Changing a nanobody against the UPF0200 protein MmarC6_1392

An arginine on a helix of the target, the UPF0200 protein MmarC6_1392 from Methanococcus maripaludis, meets both the CDR1 and CDR3 loops of a 120-residue nanobody. All structures and binding outcomes here are a model's predictions, and none comes from an experiment.

Target sequence: MKLIGITGMPGSGKSAITKLAEKYKIIVVSMGDVVRYETSKQGLRLNPENVGNTAVKLREIHGKEAIAVPCLNYVNEKYKCEDFVIIEGIRSIYEVNYLKKHAELDVIAIHSSPKTRFERLSGRNREDDSNDWNTFVERDERELNFSIGSVISLADYMVVNEGNYMDFMNDLENTFKKVINVI

Starting nanobody: DVQLVESGGGLVQAGGSLRLSCAASGFLLRSYFLYWGRQAPGKGREWVSDISPDGEYIYYASSVKGRFTISRDNAKNTLYLQMNNLKPEDTALYYCVKIDDIENFDDGVWGQGTQVTVSS

Numbering runs sequentially along each chain and follows no antibody scheme. The arginine is target Arg36, with Tyr37 and Leu46 nearby. Each trial alters the baseline, the best design so far. Changed residues always belong to the binder, and the residues they touch to the target.

Q: In CDR3, Ile99 rests against target Arg36 and Glu103 forms a salt bridge with Arg59. What's the verdict on leucine in place of Ile99 and tyrosine in place of Glu103?

A: Favourable: predicted binding improves, and this becomes the baseline. Leu99 still meets Arg36, while Tyr103 gives up the salt bridge and only grazes Ala55. These contacts don't explain the gain, and neither change can be credited alone.

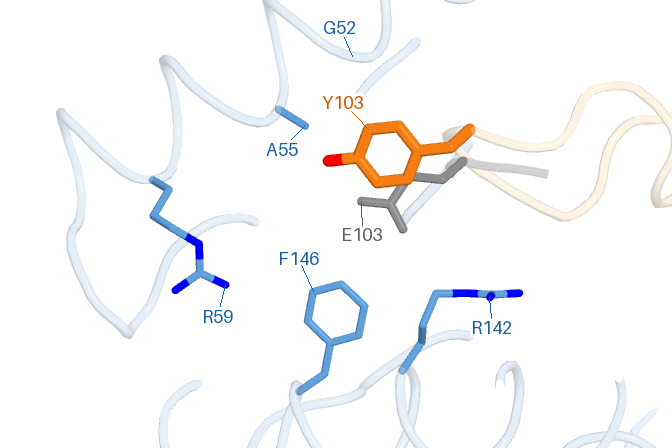
Tyrosine (new, orange) in place of Glu103 (old, grey), with target Ala55, Arg59 and Phe146 in blue. The close-ups each come from a single predicted structure, whose polar contacts are dashed; the discussion ignores those that don't recur across predictions.

Q: The backbone of Gly26, in CDR1, hydrogen-bonds to target Thr18 and Glu22. What's valine in place of Gly26 likely to do to binding?

A: Likely nothing, by the prediction, so the baseline stays. Valine loses those bonds and brushes Thr18, Lys19 and Glu22. New contacts elsewhere, such as binder Phe27 against Thr18, may compensate.

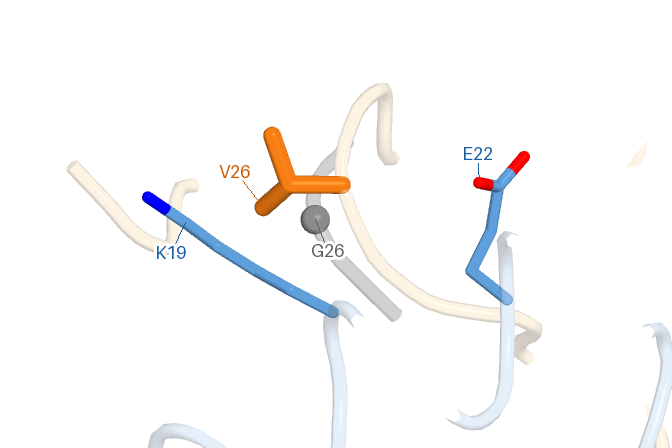
Valine in place of Gly26, with target Lys19 and Glu22.

Q: CDR1's Arg30 touches target Ile27. In CDR3, Asp101 pairs with Arg91 and bonds through its backbone to Arg36, while Phe105 lies against Asn47 and Pro48. Is binding diminished with isoleucine in place of Arg30, asparagine in place of Asp101 and tryptophan in place of Phe105?

A: No, predicted binding is about the same, and the baseline stands. The Ile27 contact and backbone bond survive, and Trp105 also reaches Leu46 and Val51. That extra nonpolar contact may offset the lost salt bridge.

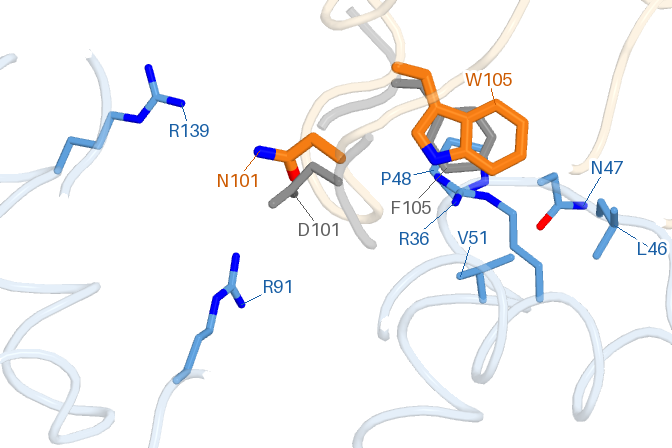
Tryptophan in place of Phe105 and asparagine in place of Asp101, with target Arg36, Leu46, Pro48 and Arg91.

Q: CDR1's Tyr35 touches target Leu46, and CDR3's Ile102 nestles against Gly32, Val35 and Val51. True or false: leucine in place of Tyr35, with glutamate in place of Ile102, makes a weaker binder?

A: True, it is predicted to be weaker and is dropped. Leu35 has no lasting contact. Glu102 moves to Met31, Ile67 and Arg91, close to the negative Glu95. Charge repulsion and the loss of the valine contacts may both contribute.

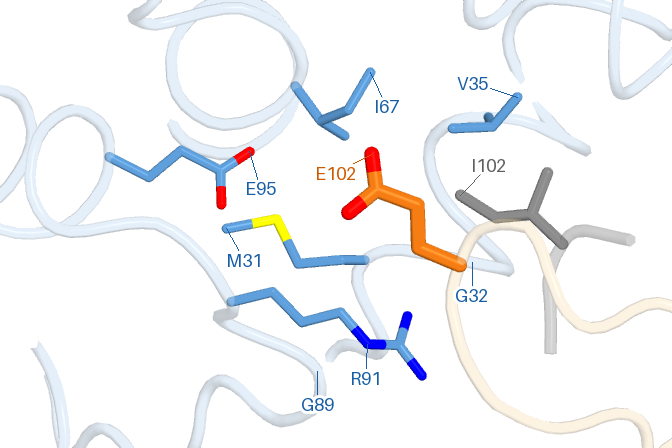
Glutamate in place of Ile102, with target Met31, Ile67, Arg91 and Glu95.

Q: CDR1's Leu28 touches target Glu22 and Lys25, CDR2's Asp50 touches Leu46, and Phe105 meets Asn47 and Pro48. What's the verdict on lysine in place of Leu28, isoleucine in place of Asp50 and histidine in place of Phe105?

A: Favourable: computed binding improves, and all three enter the baseline. Lys28 keeps Glu22, Ile50 sits against Leu46, and His105 finds no steady partner. A nonpolar side chain plausibly suits Leu46 better than a carboxylate does, though the trial doesn't isolate that change.

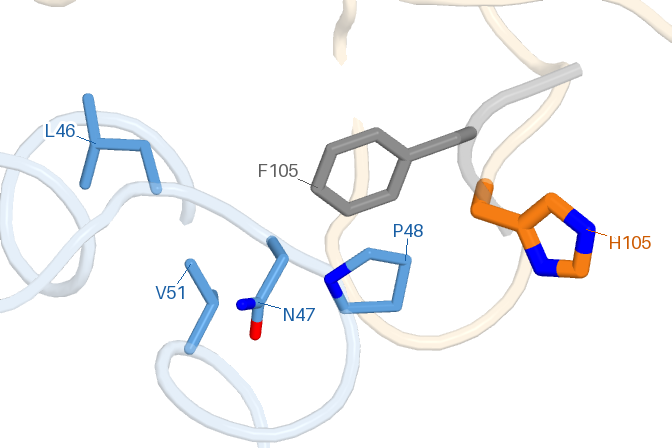
Histidine in place of Phe105, with target Leu46, Asn47, Pro48 and Val51.

Q: Tyr57, in CDR2, lies across target Tyr37, Ser40 and Lys41. What's phenylalanine in place of Tyr57 likely to do to binding?

A: Likely nothing: modelled binding holds level, and tyrosine stays. Phenylalanine covers the same residues, suggesting that the ring matters more than its hydroxyl.

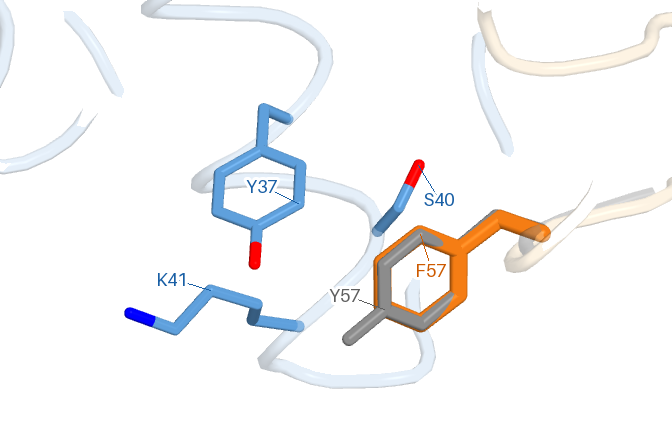
Phenylalanine in place of Tyr57, with target Tyr37, Ser40 and Lys41.

Q: Leu99 now only skims target Asp33 and Arg36. Is binding diminished with tryptophan in place of Leu99?

A: Yes, predicted binding is greatly diminished, and leucine stays. Trp99 makes a backbone hydrogen bond to Arg36, while binder Asp107 ends up near the like-charged target Glu143. The bulky ring may disturb how CDR3 sits, but the contacts don't fully explain so large a loss.

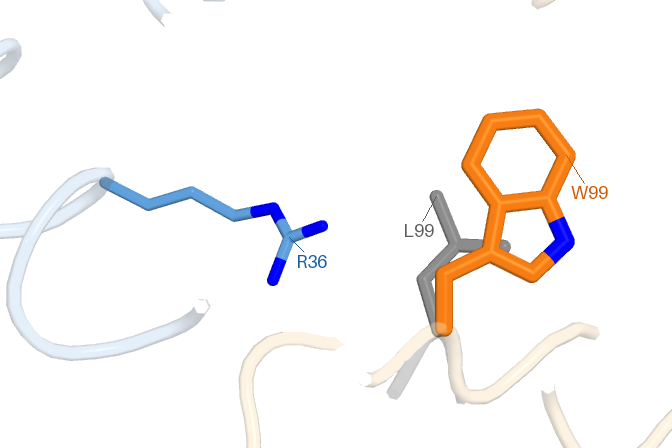
Tryptophan in place of Leu99, with target Arg36.

Q: CDR1's Phe27 bonds through its backbone to target Glu22, and Tyr57 covers Tyr37, Ser40 and Lys41. True or false: asparagine in place of Phe27, with isoleucine in place of Tyr57, makes a weaker binder?

A: True, it is far weaker in the model, and neither change is kept. Asn27 touches Thr18, and Ile57 keeps Tyr37 and Ser40 but misses Lys41. Losing either aromatic ring could be responsible.

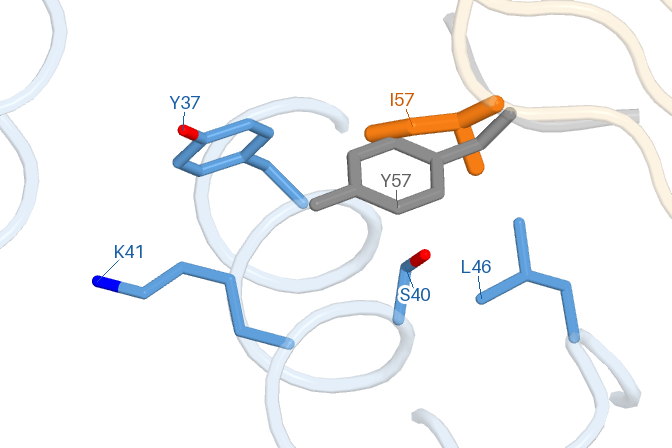
Isoleucine in place of Tyr57, with target Tyr37, Ser40 and Lys41.

Q: CDR1's Phe33 sits among target Asp33, Arg36, Tyr37 and Leu46, its backbone bonded to Asp33. What's the verdict on leucine in place of Phe33?

A: Unfavourable, with far weaker predicted binding, so phenylalanine stays. The model can no longer place the nanobody reliably. Since leucine is also nonpolar, the ring's size and flat shape probably matter.

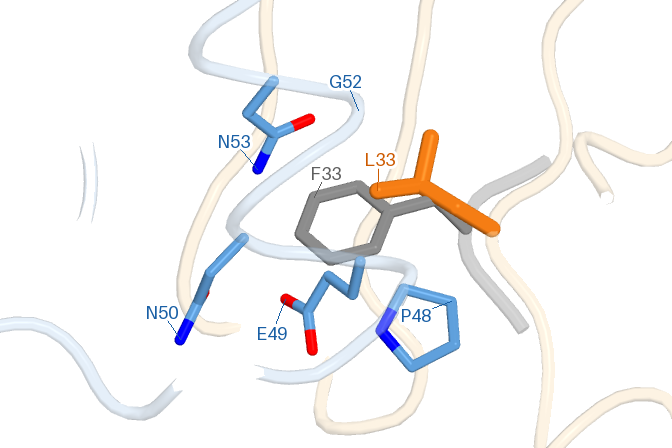
Leucine in place of Phe33, with the old binder laid onto the new pose and target Pro48, Glu49 and Asn53 drawn.

Q: Ile50 touches target Leu46, Leu99 skims Asp33 and Arg36, and CDR3's Asp107 pairs with Arg124 and Arg139. What are methionine in place of Ile50, tryptophan in place of Leu99 and glutamine in place of Asp107 likely to do to binding?

A: Likely diminish it sharply, the model predicts, so the baseline holds. The nanobody shifts: Met50 meets Arg36, Tyr37 and Ser40, Trp99 meets Arg36 and Pro48, and Gln107 loses the salt bridges. Trp99 fares badly alone and may suffice to explain this.

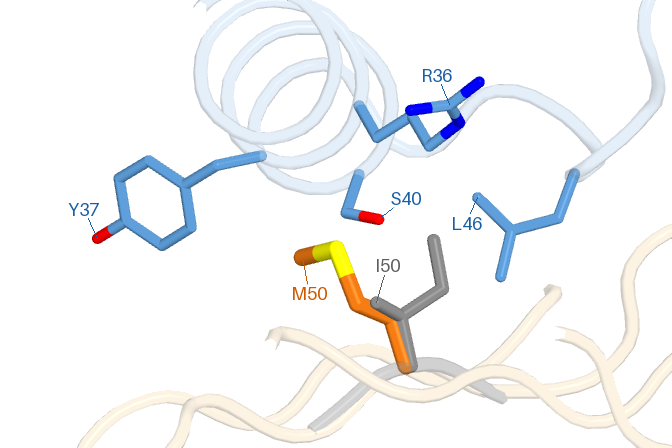
Methionine in place of Ile50, with the old binder laid onto the new pose and target Arg36, Tyr37, Ser40 and Leu46 drawn.

Q: In CDR3, Asp101 bonds to target Arg36 and Arg91 near Glu143, Asp106 bonds to the backbone of the like-charged Asp128, and Val109 has no regular partner. Is binding diminished with tryptophan in place of Asp101, glutamine in place of Asp106 and threonine in place of Val109?

A: Yes, computed binding is diminished, and none is kept. Trp101 retains the Arg36 bond and spreads over Met31, Gly32, Ile67 and Arg91. Gln106 grazes Glu143, and Thr109 grazes Arg126. The added surface perhaps fails to repay the lost polar bonds.

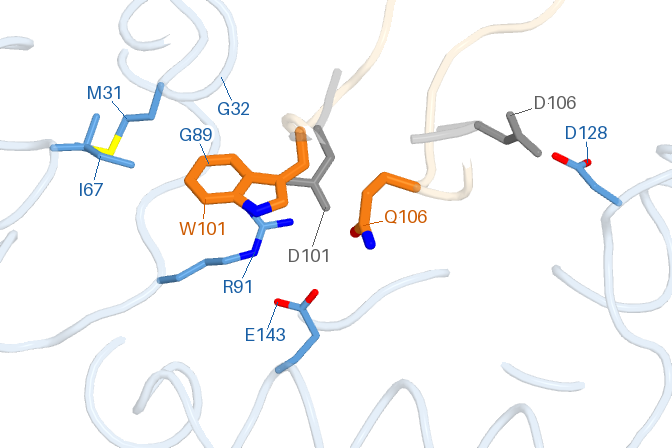
Tryptophan in place of Asp101 and glutamine in place of Asp106, with target Met31, Arg91, Asp128 and Glu143.

Q: CDR2's Glu56 pairs with target Lys78, CDR3's Asn104 touches Arg139 and hydrogen-bonds to Arg142 and Glu143, and Val109 lacks a steady contact. True or false: tyrosine in place of Glu56, tryptophan in place of Asn104 and aspartate in place of Val109 make a weaker binder?

A: True, it is predicted to be much weaker and is set aside. Tyr56 and Asp109 hold nothing consistently, and Trp104 lies instead against Leu46, Asn47 and Pro48. The lost salt bridge and hydrogen bonds are plausible causes.

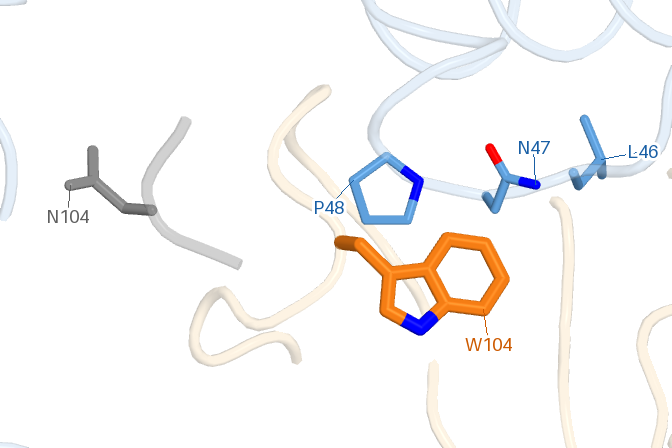
Tryptophan in place of Asn104, with the old binder laid onto the new pose and target Leu46, Asn47 and Pro48 drawn.

Q: Ile102 fits against target Gly32, Val35 and Val51. What's the verdict on leucine in place of Ile102?

A: Unfavourable, with weaker modelled binding, so isoleucine stays. Leucine keeps Gly32 and Val35 but loses Val51. The two side chains are isomers, so this patch seems sensitive to where the chain branches.

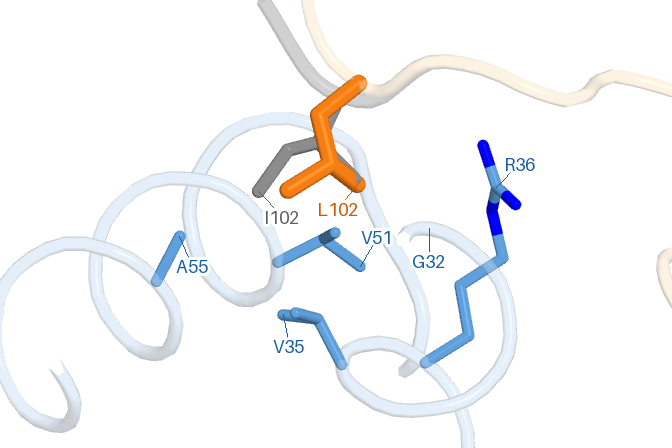
Leucine in place of Ile102, with target Gly32, Val35 and Val51.

Q: Lys28 leans on target Glu22. What's leucine in place of Lys28 likely to do to binding?

A: Likely enhance it slightly, by the prediction, and the original leucine rejoins the baseline. It too touches Glu22, while target Lys19 trades a salt bridge with binder Asp1 for contact with binder Val2. The contacts offer no clear reason, but the result suggests that lysine does not account for the earlier gain.

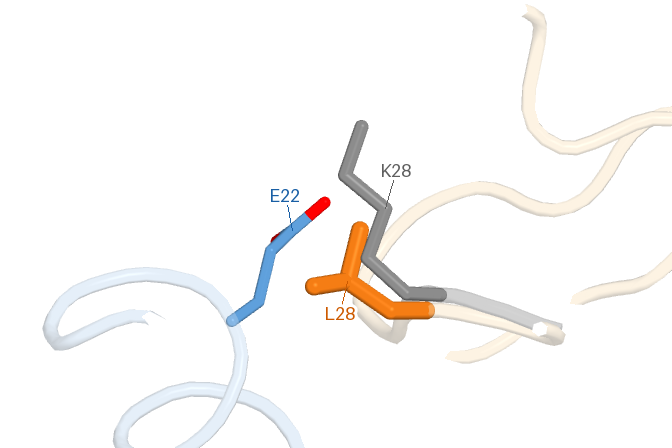
Leucine in place of Lys28, with target Glu22.

Q: Tyr35 now hydrogen-bonds to target Arg36, while Asn104 touches Arg139 and bonds to Arg142. Is binding diminished with glutamine in place of Tyr35 and tyrosine in place of Asn104?

A: Yes, predicted binding is diminished, and both are dropped. Gln35 makes no lasting contact, and Tyr104 lies against Arg91, Arg142 and Phe146. Each position loses its hydrogen bond, and either loss may matter.

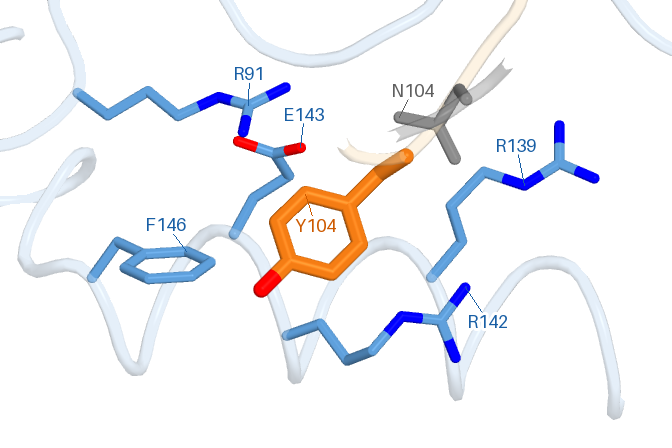
Tyrosine in place of Asn104, with target Arg91, Arg139, Arg142 and Phe146.

The best design overall carries leucine in place of Ile99, tyrosine in place of Glu103, isoleucine in place of Asp50 and histidine in place of Phe105. It is predicted to bind far better than the start, with a confidently modelled interface.

Final nanobody: DVQLVESGGGLVQAGGSLRLSCAASGFLLRSYFLYWGRQAPGKGREWVSIISPDGEYIYYASSVKGRFTISRDNAKNTLYLQMNNLKPEDTALYYCVKLDDIYNHDDGVWGQGTQVTVSS

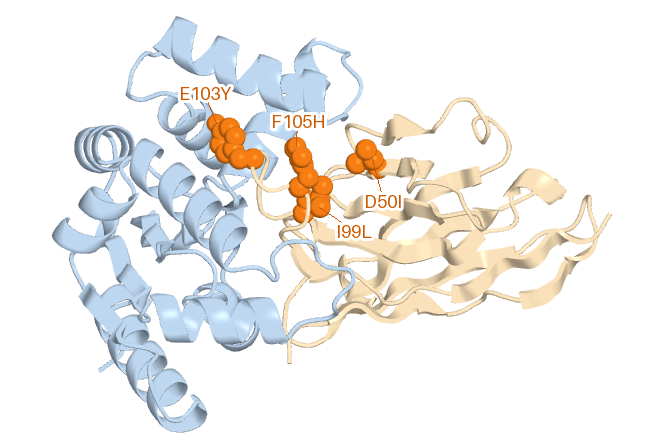
The whole final complex, target pale blue and binder pale orange, with side chains that differ from the start as orange spheres.

For this target, the predictions favour an aromatic ring at binder position 33, against target Arg36, Tyr37 and Leu46, and probably another at 57, with or without a hydroxyl. They favour isoleucine at 102 for target Val35 and Val51 and, slightly, leucine over lysine at 28. Support for nonpolar Ile50 against target Leu46 comes only from combined changes, as does support for Tyr103 and His105, which end up against target Phe146 and Pro48 respectively.

Around that core, the predictions tentatively favour keeping polar partners for the target's positive residues: binder Tyr35 for Arg36, Glu56 for Lys78 and Asn104 for Arg142. They argue against tryptophan at binder position 99 and leucine at 33 or 102 and, less certainly, against a negative charge at 102 or a large ring at 101 or 104.